# Greasy Edge, Charged Loop: Reading an Acetyltransferase Surface

## The site and its chemical problem

Our target is a GNAT family acetyltransferase, an enzyme class that moves acetyl groups from acetyl-CoA onto substrates. The binder is a small protein of 94 residues.

Target sequence: MDVRVPADSERAAVADRLLRPAYREAEALDPAFSDLDEAVVAEEDCSRWLDDDDRTMFVAYDPEPVGVVSGGVTSSPELYTRGKNCYVDGLYVVPERRREGIAGRLLDRMKAWGRERDCEYASLSVHVDNHAAMAFYEDHGFEPKFRSLRQRL

Starting binder sequence: GFQGADDFTAEEALKFFENFLKEAKEAFEQSPKNKEVRKRLKEFKEAFKEYKKFVEENKDKKRLSKEEREKDEKLLAKLAKAGEELKEALEAAQ

In silico complex, binder last:
């Protein structure tokens, strides 16, 4: 298994095999507040992460793409002395390859990337009803910090 | 953003939830008359027993069938939800 940034020639396969399926699975978890823009999903090509110096993605190959982690670096607000944050905005493993520890390896690679950029923290969001994911992240050292609240107007 | 299904190995999940159960039992001893904690502890133990049985029945398989993966996901989600409910009950009792 090889965990790396996709080559430019591999972006279409990553979008097709990993990103679009991941978007659909996330939509199914929270349809009331998840309004996918179908045109944006259709045009997905990894450029959001791979063409931004402050963002990245890592893909697990075995030998086909089987999982992805994505995210980036943000600075702390000027009011605080804390360092930079490595956020994870996506983590997905194809259903048939789950329970093999692939997501843990991807998460570890993203954390290592954050350390290379002098990040002090790593962060992510988990849907309130995704209890298994919450347990997984707690096992990997994450702790709940804030709740995000939303209301239709 | 997107967050896929959890990716515990079966052994990691069993270890995580077994340690949680040990800690929950110790915390329960500090509030043994609390009916909500007692109820949530019982529900968590039942979910953990069911998940552990499923893992043991499938331990020699390298990969699960689609039907088995769906059952695995359902059992783990139920167990994790019961764990969160128990944790909340313990915090409220303190």
């Amino acid at each position: 298994m090889d965990v790396r940034v996709p080559a430019d020639s591999e972006r279409a396969a990553v979008a097709d095999r990993l990103l679009r399926p991941a978007y659909r699975e996330a939509e199914a978890l929270d349809p009331a507040f998840s309004d996918l823009d179908e045109a944006v999903v259709a045009e997905e090509d990894c450029s959001r992460w791979l063409d931004d110096d402050d963002r990245t993605m890592f893909v697990a190959y075995d030998p086909e793409p089987v999982g992805v982690v994505s995210g980036g670096v943000t600075s702390s607000p000027e009011l605080y002395t804390r360092g930079k944050n490595c956020y994870v905005d996506g983590l997905y493993v194809v259903p048939e390859r789950r329970r093999e520890g692939i997501a843990g390896r991807l998460l570890d690679r993203m954390k290592a990337w954050g350390r290379e950029r002098d990040c002090e923290y790593a962060s992510l969001s988990v849907h309130v009803d995704n209890h298994a994911a919450m347990a997984f992240y707690e096992d990997h050292g994450f702790e709940p910090k804030f709740r995000s609240l939303r209301q239709r107007l | 953003g997107f967050q896929g299904a959890d990716d515990f190995t079966a052994e990691e999940a069993l270890k995580f939830f077994e340690n949680f159960l040990k800690e929950a039992k110790e915390a329960f001893e500090q509030s043994p008359k609390n009916k909500e904690v007692r109820k949530r502890l019982k529900e968590f133990k039942e979910a953990f027993k069911e998940y552990k049985k499923f893992v043991e029945e499938n331990k020699d398989k390298k990969r699960l069938s689609k039907e088995e993966r769906e059952k695995d996901e359902k059992l783990l989600a139920k167990l994790a939800k019961a764990g969160e409910e128990l944790k909340e009950a313990l915090e409220a009792a303190q």

The site asks for several things at once. The target offers an open strand edge, D89 to V93, beside a greasy patch of L19, A22 and Y23. Next to that runs a loop crowded with positive charge, R97, R98 and R99, followed by the acid E100. Then comes a helix that starts near H131, turns greasy at A135 and F136, and ends in the acids E138 and D139. A binder has to answer grease, charge and polarity, each in its own place.

The starting binder lays its first strand on that edge, with F2 in the greasy patch. A loop, D6 to T9, crosses the arginines, and helices 1 and 3 cover the rest.

Every gain, loss or standstill I describe is a computed estimate, and so are the structures; nothing here has been measured. In each trial, the parent is the best design so far.

## First strand, arginine loop and H131

Trial 1 is G4W/R69K/D72W/K81Y. In the parent, G4 lies lightly against the target's E25 and L91, R69 hydrogen-bonds to the backbone of P95, D72 forms a salt bridge with R99, and K81 rests on H131. G4W/R69K/D72W/K81Y binding outlook: likely negative, by a wide margin. The parent stays. The model can't place this variant reliably, so there are no new contacts to read. One plausible factor is that D72W removes a negative charge facing R99.

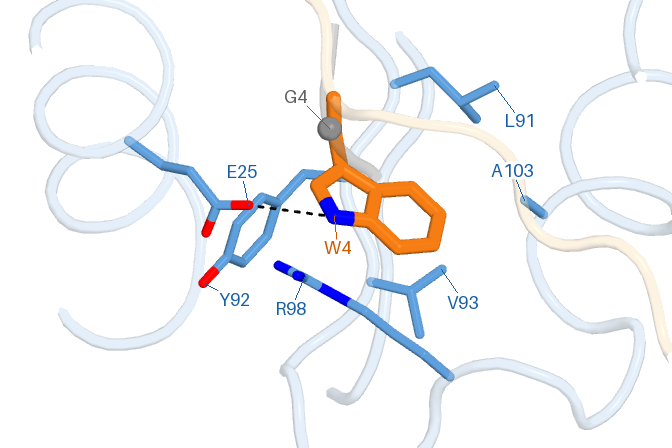
Close-up of G4W with the target's E25, L91, Y92, V93, R98 and A103; the old side chain is gray, the new one orange and the target blue. Here and below, any dashes link polar atoms that lie close in one sampled model; the text counts only contacts that most of the models share.

Trial 2 is T9V/Y51L/E84R. T9, in the loop, sits on the target's E100; Y51, on helix 2, grazes R99; E84, on helix 3, hydrogen-bonds to H131. After T9V/Y51L/E84R, the binder is predicted to bind far more loosely, and the parent is kept. Again the pose is too uncertain to interpret. Perhaps valine suffers from lacking threonine's hydroxyl beside the charged E100.

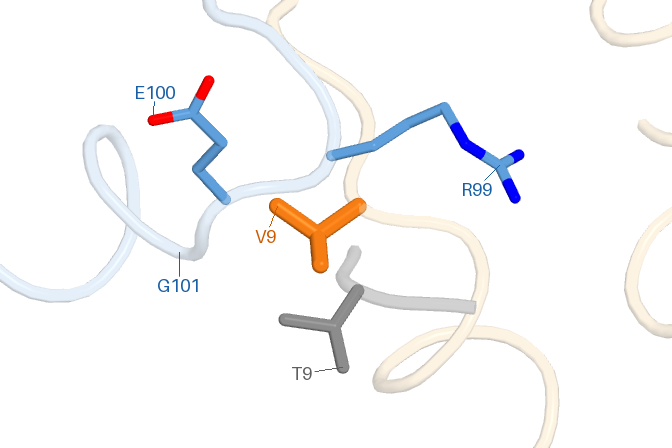
Close-up of T9V with the target's R99, E100 and G101.

Trial 3 is D7S/F16V/R63E/K81Q. D7 nestles among the target's R98, G101 and A103 and hydrogen-bonds to the loop's backbone. F16, on helix 1, covers A135, E138 and D139. R63 pairs with E100, though it also sits near the like-charged R97, and K81 touches H131. What D7S/F16V/R63E/K81Q does to binding is, by prediction, weaken it severely. The parent survives. S7 now meets only F136, V16 keeps only D139, E63 holds nothing steadily, and Q81 still touches H131. R63E probably hurts by setting an acid against the acid E100.

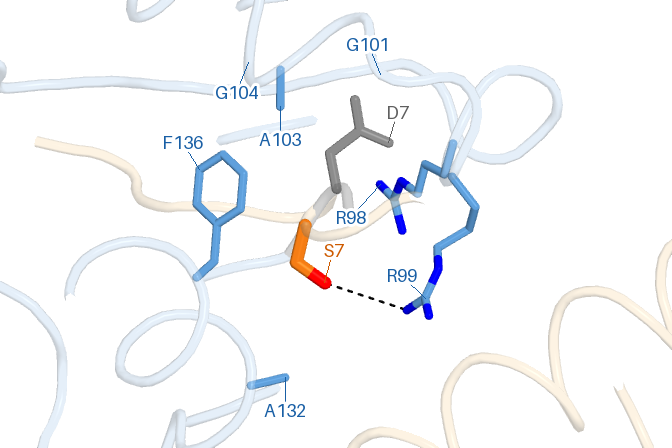
Close-up of D7S with the target's R98, R99, G101, A103, G104, A132 and F136.

Trial 4 is A10H/K87R. A10, at the start of helix 1, brushes the target's R99, and K87, late in helix 3, comes near E138. A10H/K87R binding outlook: likely strongly negative, so the parent is unchanged. No dependable pose emerges. Arginine keeps lysine's charge, so K87R offers no obvious culprit; histidine's extra bulk at position 10 is a possible one, but the contacts can't settle it.

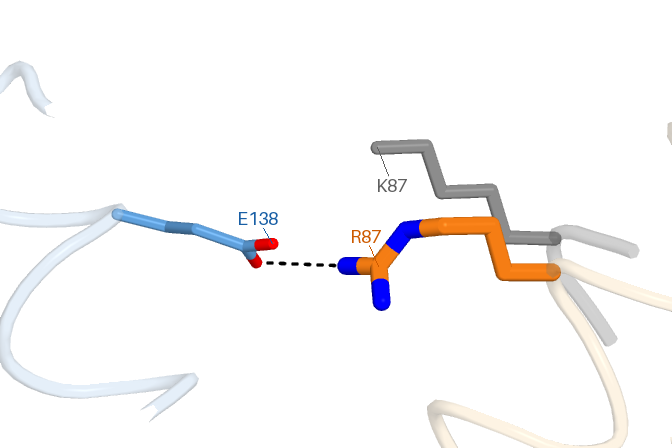
Close-up of K87R with the target's E138.

Trial 5 is D7N/F16H/L76W. We know D7 and F16 already; L76, on helix 3, packs against the target's A132. After D7N/F16H/L76W, the binder is expected to bind much more loosely, and we return to the same parent. Once more the model offers no pose to trust. Asparagine is close to aspartate in size but has no charge, which may matter beside so many arginines.

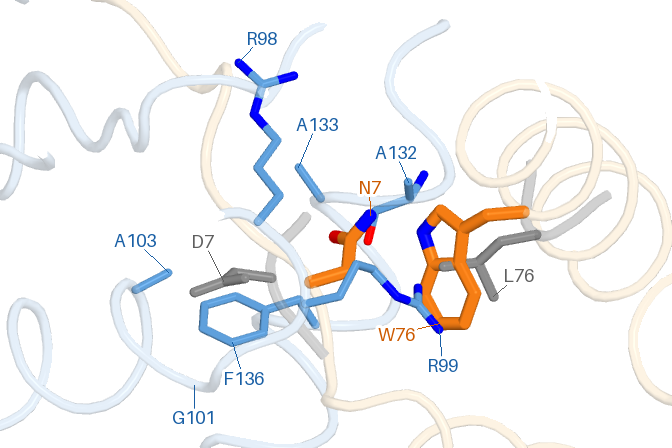
Close-up of D7N and L76W with the target's R98, R99, G101, A103, A132, A133 and F136.

## The greasy patch and the F136 surface

Trial 6 is F2L/D6Q/A10S/E73K. F2 fills the patch formed by the target's L19, A22, Y23, W49 and V68, while its backbone pairs with D89 and L91. D6 touches A132, A10 brushes R99, and E73 forms a salt bridge with R98. What F2L/D6Q/A10S/E73K is predicted to do to binding is weaken it badly; the parent holds. L2 packs only on A22, Y23 and G90, and pairs only with D89. Q6 adds F136, S10 changes little, and K73 loses its arginine partner. Leucine is likely too small to fill the space that phenylalanine occupied.

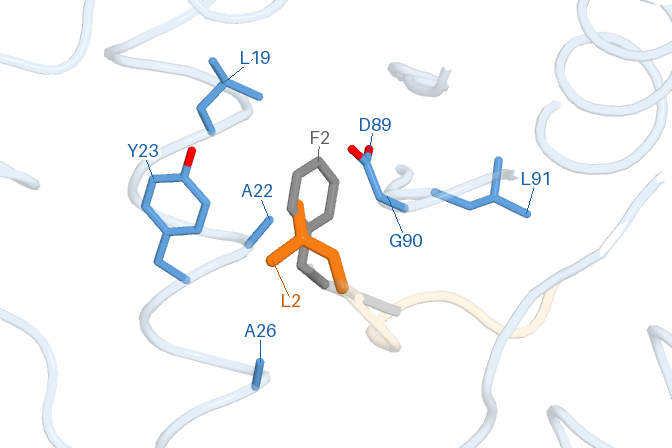
Close-up of F2L with the target's L19, A22, Y23, A26, D89, G90 and L91.

Trial 7 is A5G/D6V/G83W. A5 skims the target's E25 and R98, D6 sits on A132, and G83, on helix 3, has no steady contact. A5G/D6V/G83W binding outlook: likely positive, and strongly so. This becomes the new parent. V6 now packs among L91, A133, F136 and Y137, W83 covers M134, A135 and E138, and G4 gains backbone pairing with V93. D7 gives up some loop contacts. Trading a charge for a greasy side chain at position 6 plausibly suits those neighbors, though the three mutations arrive together.

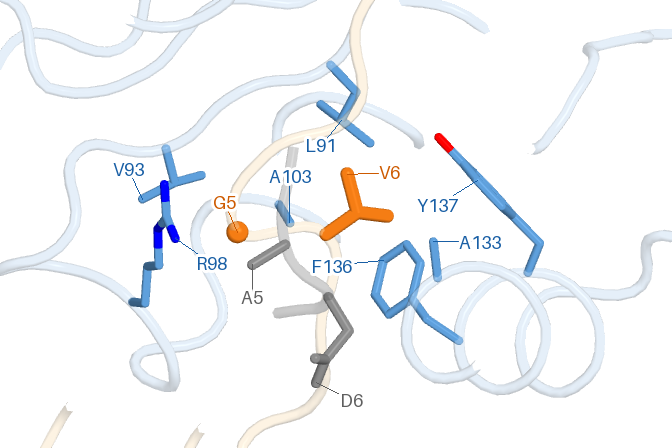
Close-up of D6V and A5G with the target's L91, V93, R98, A103, A133, F136 and Y137.

Trial 8 is V6T/R63D/D72E/A77S. V6 has the greasy contacts we just saw, R63 pairs with the target's E100, D72 with R99, and A77 brushes H131. After V6T/R63D/D72E/A77S, the binder is predicted to bind more loosely, so the parent stands. T6 keeps A133 and F136 but loses L91 and Y137. D63 finds no steady partner, E72 keeps its salt bridge, and S77 adds little. Threonine is shaped much like valine, so its polar hydroxyl may be the misfit in that greasy spot.

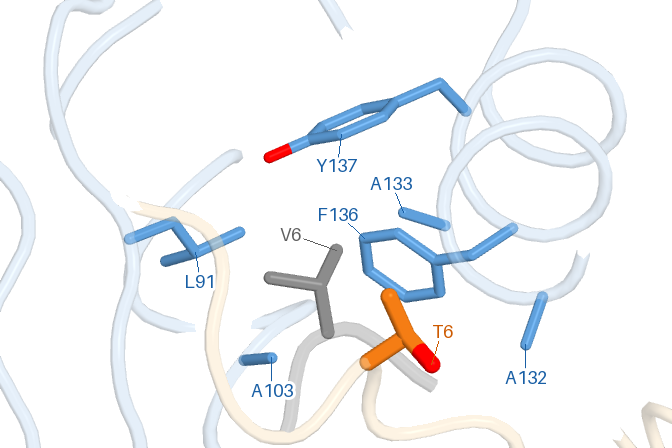
Close-up of V6T with the target's L91, A103, A132, A133, F136 and Y137.

## Back along the strand edge

Trial 9 is Q3K/G4K/F8L. Q3 hydrogen-bonds to the target's Y137, G4 pairs through its backbone with L91 and V93, and F8, in the loop, packs on A135, F136 and D139. What Q3K/G4K/F8L does to binding is, we expect, weaken it. The parent remains. Yet K3 gains hydrogen bonds to the backbones of V88 and S125, K4 touches E25 and Y92 and keeps its pairing, and L8 keeps F8's contacts. These contacts don't explain the drop.

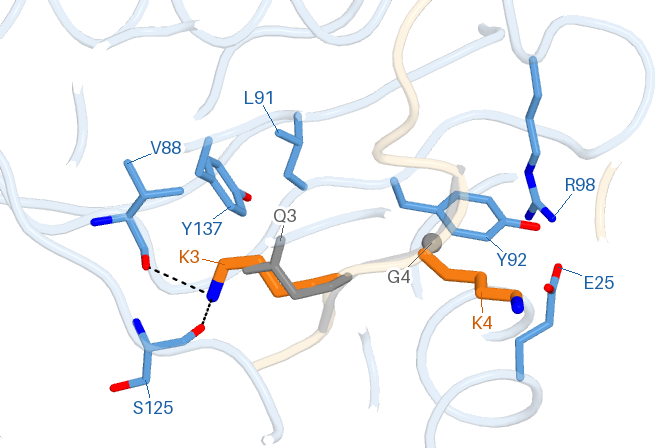
Close-up of Q3K and G4K with the target's E25, V88, L91, Y92, R98, S125 and Y137.

Trial 10 is F2M/E84G/K87F/E88D. F2 sits in its greasy patch, E84 hydrogen-bonds to the target's H131, K87 forms a salt bridge with E138, and E88 touches nothing steadily. F2M/E84G/K87F/E88D binding outlook: likely very negative, and the parent is retained. M2 still packs on L19, A22, Y23 and G90 but no longer on W49, V68, L91 or Y92. G84, F87 and D88 make no steady contact. Glycine has no side chain to offer H131 a hydrogen bond, which is probably part of the cost.

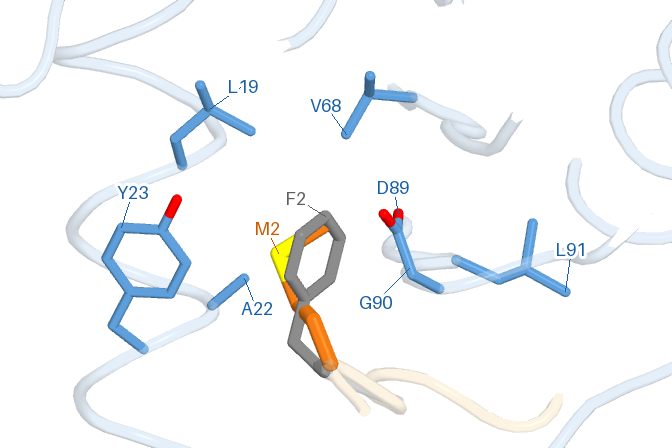
Close-up of F2M with the target's L19, A22, Y23, V68, D89, G90 and L91.

## The arginine loop, from both sides

Trial 11 is D7K/R69Y/K81W. In this parent D7 rests on the target's R99, R69 hydrogen-bonds to P95's backbone and packs on P95 and E96, and K81 touches H131. After D7K/R69Y/K81W, the binder is expected to bind less tightly; the parent is kept. K7 shifts to L91, A103 and F136, Y69 keeps E96 but loses P95, and W81 still meets H131. D7K swaps a negative charge for a positive one near the arginines, a likely source of repulsion.

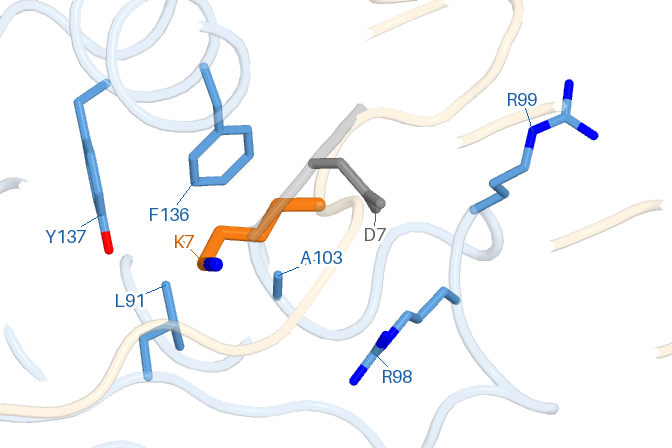
Close-up of D7K with the target's L91, R98, R99, A103, F136 and Y137.

Trial 12 is Q3H/T9N/F16W/K81N. Q3 bonds to the target's Y137, T9 packs on R99 and E100, F16 covers A135, E138 and D139, and K81 sits on H131. What Q3H/T9N/F16W/K81N is predicted to do to binding is weaken it greatly, so the parent doesn't move. The pose can't be relied on. Tryptophan is larger than phenylalanine and may not fit at position 16, but that is only a possibility.

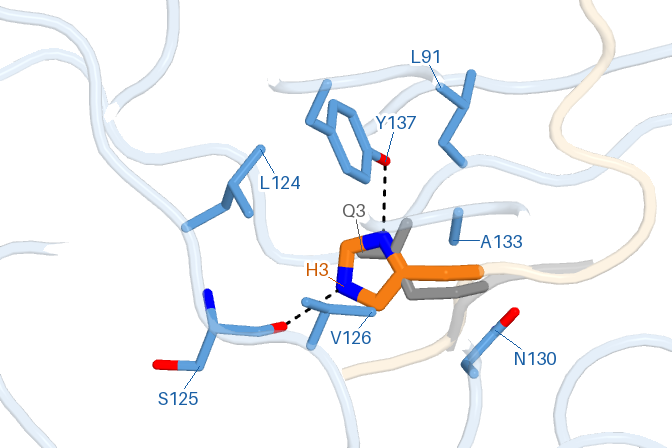
Close-up of Q3H with the target's L91, L124, S125, V126, N130, A133 and Y137.

Trial 13 is F8L/T9S. F8 packs on the target's A135, F136 and D139, with a backbone hydrogen bond to R99; T9 touches R99 and E100. We have met F8L once before, in trial 9, in different company. F8L/T9S binding outlook: likely positive, and we have a new parent. L8 keeps the packing but not the backbone bond, and S9 keeps E100. Nearby, V6 and A10 gain backbone bonds to A133 and R99, while R69 loses P95. Leucine stays greasy and serine keeps a hydroxyl, so both chemistries probably still suit their neighbors; why the pair improves matters is less clear.

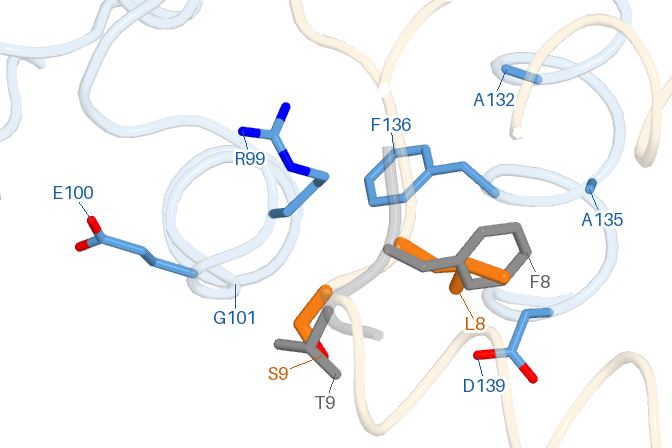
Close-up of F8L and T9S with the target's R99, E100, G101, A132, A135, F136 and D139.

## Both ends of the interface at once

Trial 14 is Q3N/R69W/L76F/E84S. Q3 bonds to the target's Y137 and the backbone of S125, R69 now packs only on E96, L76 sits on A132, and E84 bonds to H131. After Q3N/R69W/L76F/E84S, the binder is predicted to bind more tightly, and this is the new parent. N3 keeps those bonds and adds one from its backbone to N130. W69 packs on P95 and E96, F76 reaches R99 as well as A132, and S84 still bonds to H131. Tryptophan's broad, greasy ring plausibly suits P95, but the credit can't be divided.

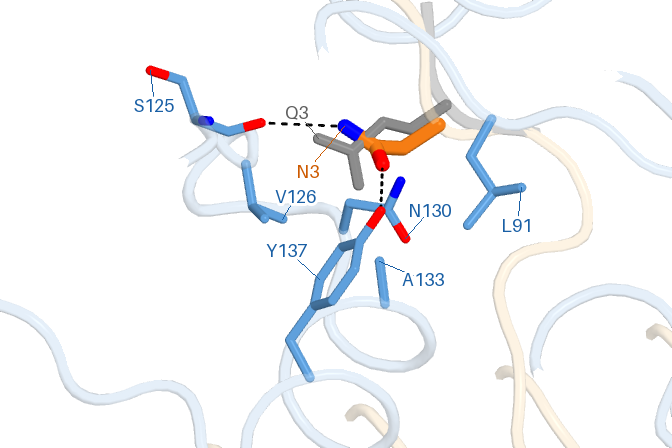
Close-up of Q3N with the target's L91, S125, V126, N130, A133 and Y137.

Trial 15 is N3A/Y51M/D72E/K81E. N3 has the hydrogen bonds just described, Y51 grazes the target's R99, D72 pairs with R99, and K81 touches H131. What N3A/Y51M/D72E/K81E does to binding is, by prediction, weaken it; the parent stays. A3 loses the bonds to S125, N130 and Y137, M51 loses its touch, E72 keeps its salt bridge, and E81 still meets H131. Alanine has no amide to replace what asparagine supplied, a likely contributor.

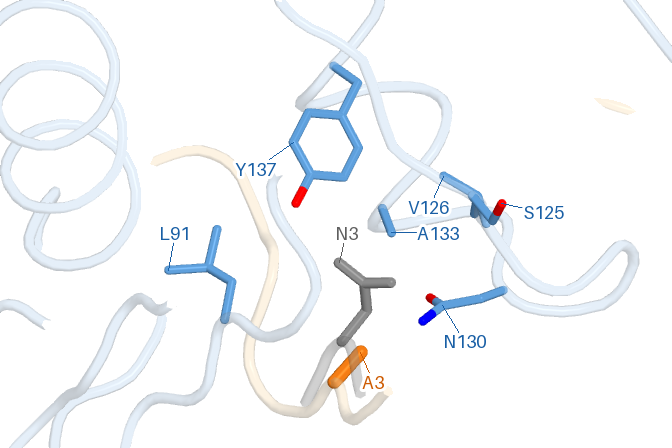
Close-up of N3A with the target's L91, S125, V126, N130, A133 and Y137.

Trial 16 is D7V/L8K. D7 now forms a salt bridge with the target's R99 and bonds to its backbone; L8 packs on F136 and D139. D7V/L8K binding outlook: likely negative, and heavily. The parent is unchanged. V7 still touches R99, but without the salt bridge, while K8 gains one with D139. The loss of negative charge at position 7 probably outweighs that gain.

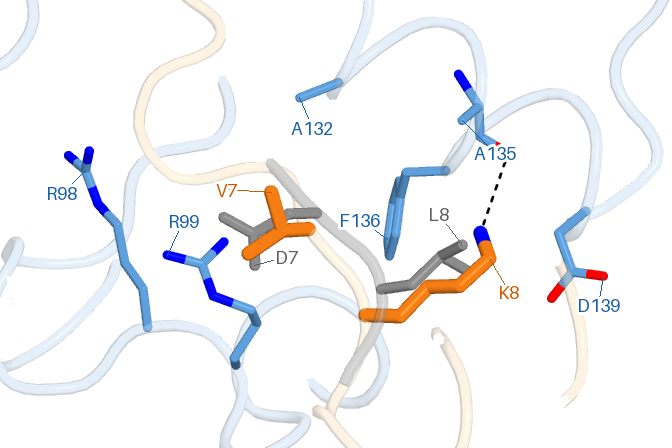
Close-up of L8K and D7V with the target's R98, R99, A132, A135, F136 and D139.

Trial 17 is V6M/W69M/F76W. V6 packs on the target's L91, A133, F136 and Y137 and pairs with A133's backbone, W69 covers P95 and E96, and F76 touches R99 and A132. After V6M/W69M/F76W, the binder is predicted to bind far less tightly, so the parent holds. M6 keeps the packing but loses the backbone bond, M69 loses P95, and W76 loses R99. Tryptophan may simply be too large for position 76.

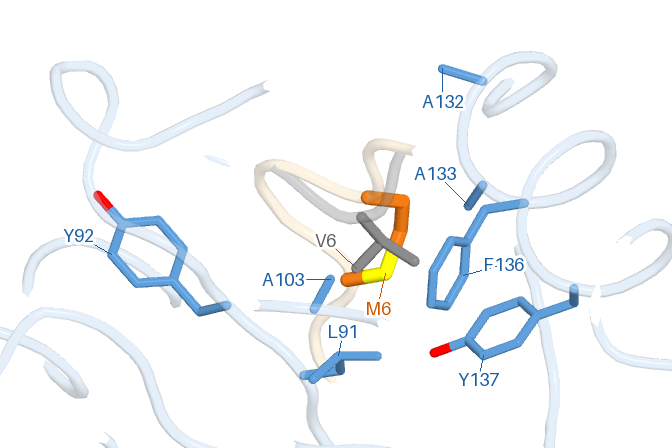
Close-up of V6M with the target's L91, Y92, A103, A132, A133, F136 and Y137.

Trial 18 is F16M/E73D/F76L. F16 covers the target's A135, E138 and D139, E73 bridges to R98 and R99, and F76 packs on R99 and A132. What F16M/E73D/F76L is expected to do to binding is weaken it sharply, and the parent stays. M16 keeps only D139, D73 keeps only R99, and L76 keeps both neighbors. Methionine lacks phenylalanine's aromatic ring, which may explain part of the loss.

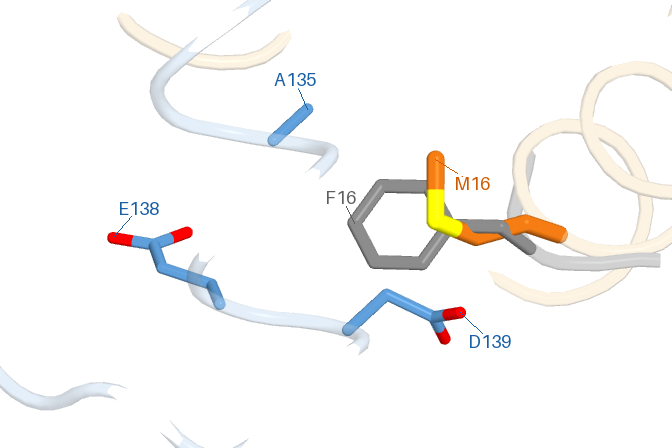
Close-up of F16M with the target's A135, E138 and D139.

The best design overall is therefore the parent that came out of trial 14. It is predicted to bind far more strongly than the start, with a confidently modelled interface.

Best binder sequence: GFNGGVDLSAEEALKFFENFLKEAKEAFEQSPKNKEVRKRLKEFKEAFKEYKKFVEENKDKKRLSKEEWEKDEKLFAKLAKAWSELKEALEAAQ

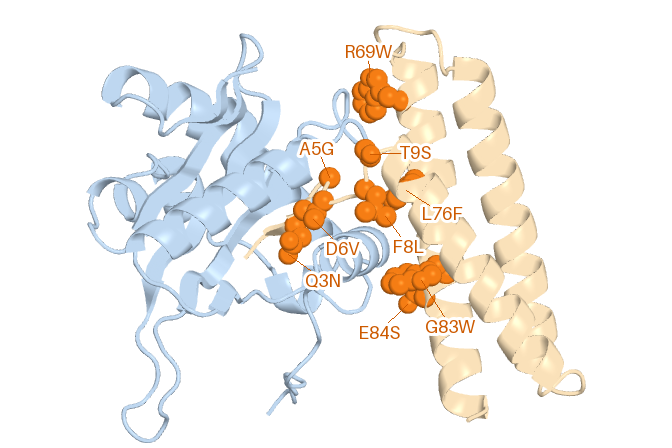
The whole final complex, with the target in pale blue, the binder in pale orange and the side chains that differ from the start as orange spheres.

## What this target wants from a binder

Every trial combined mutations, so these are leanings in the predictions, not isolated effects.

On the strand edge, the predictions favor phenylalanine at position 2; leucine and methionine both appear in losing sets. Position 3 favors a short amide, asparagine, over lysine, histidine or alanine. Position 4 looks best left as glycine, paired through its backbone.

In the loop, position 6 favors valine: compact and greasy, where glutamine, threonine and methionine all fall in losing sets. Position 7 favors aspartate, facing R99; serine, asparagine, lysine and valine all coincide with losses. Leucine suits position 8 in the best design, despite one losing set, and serine suits position 9.

On the helices, the predictions favor keeping phenylalanine at 16. They also favor the charges that answer the target's own: R63 toward E100, D72 and E73 toward the arginines, K87 toward E138. Tryptophan at 69 and 83 and phenylalanine at 76 belong to the best design, as does serine at 84, which still bonds to H131. Lysine at 81 outlasts every replacement, though the contacts don't say why.

What should a binder avoid? The predictions lean against positive or neutral side chains at position 7, polar ones at position 6, and tryptophan's bulk at position 76. Above all, they favor matching each patch on its own terms: grease to grease, acid to arginine, and a small polar group at position 3 of the strand.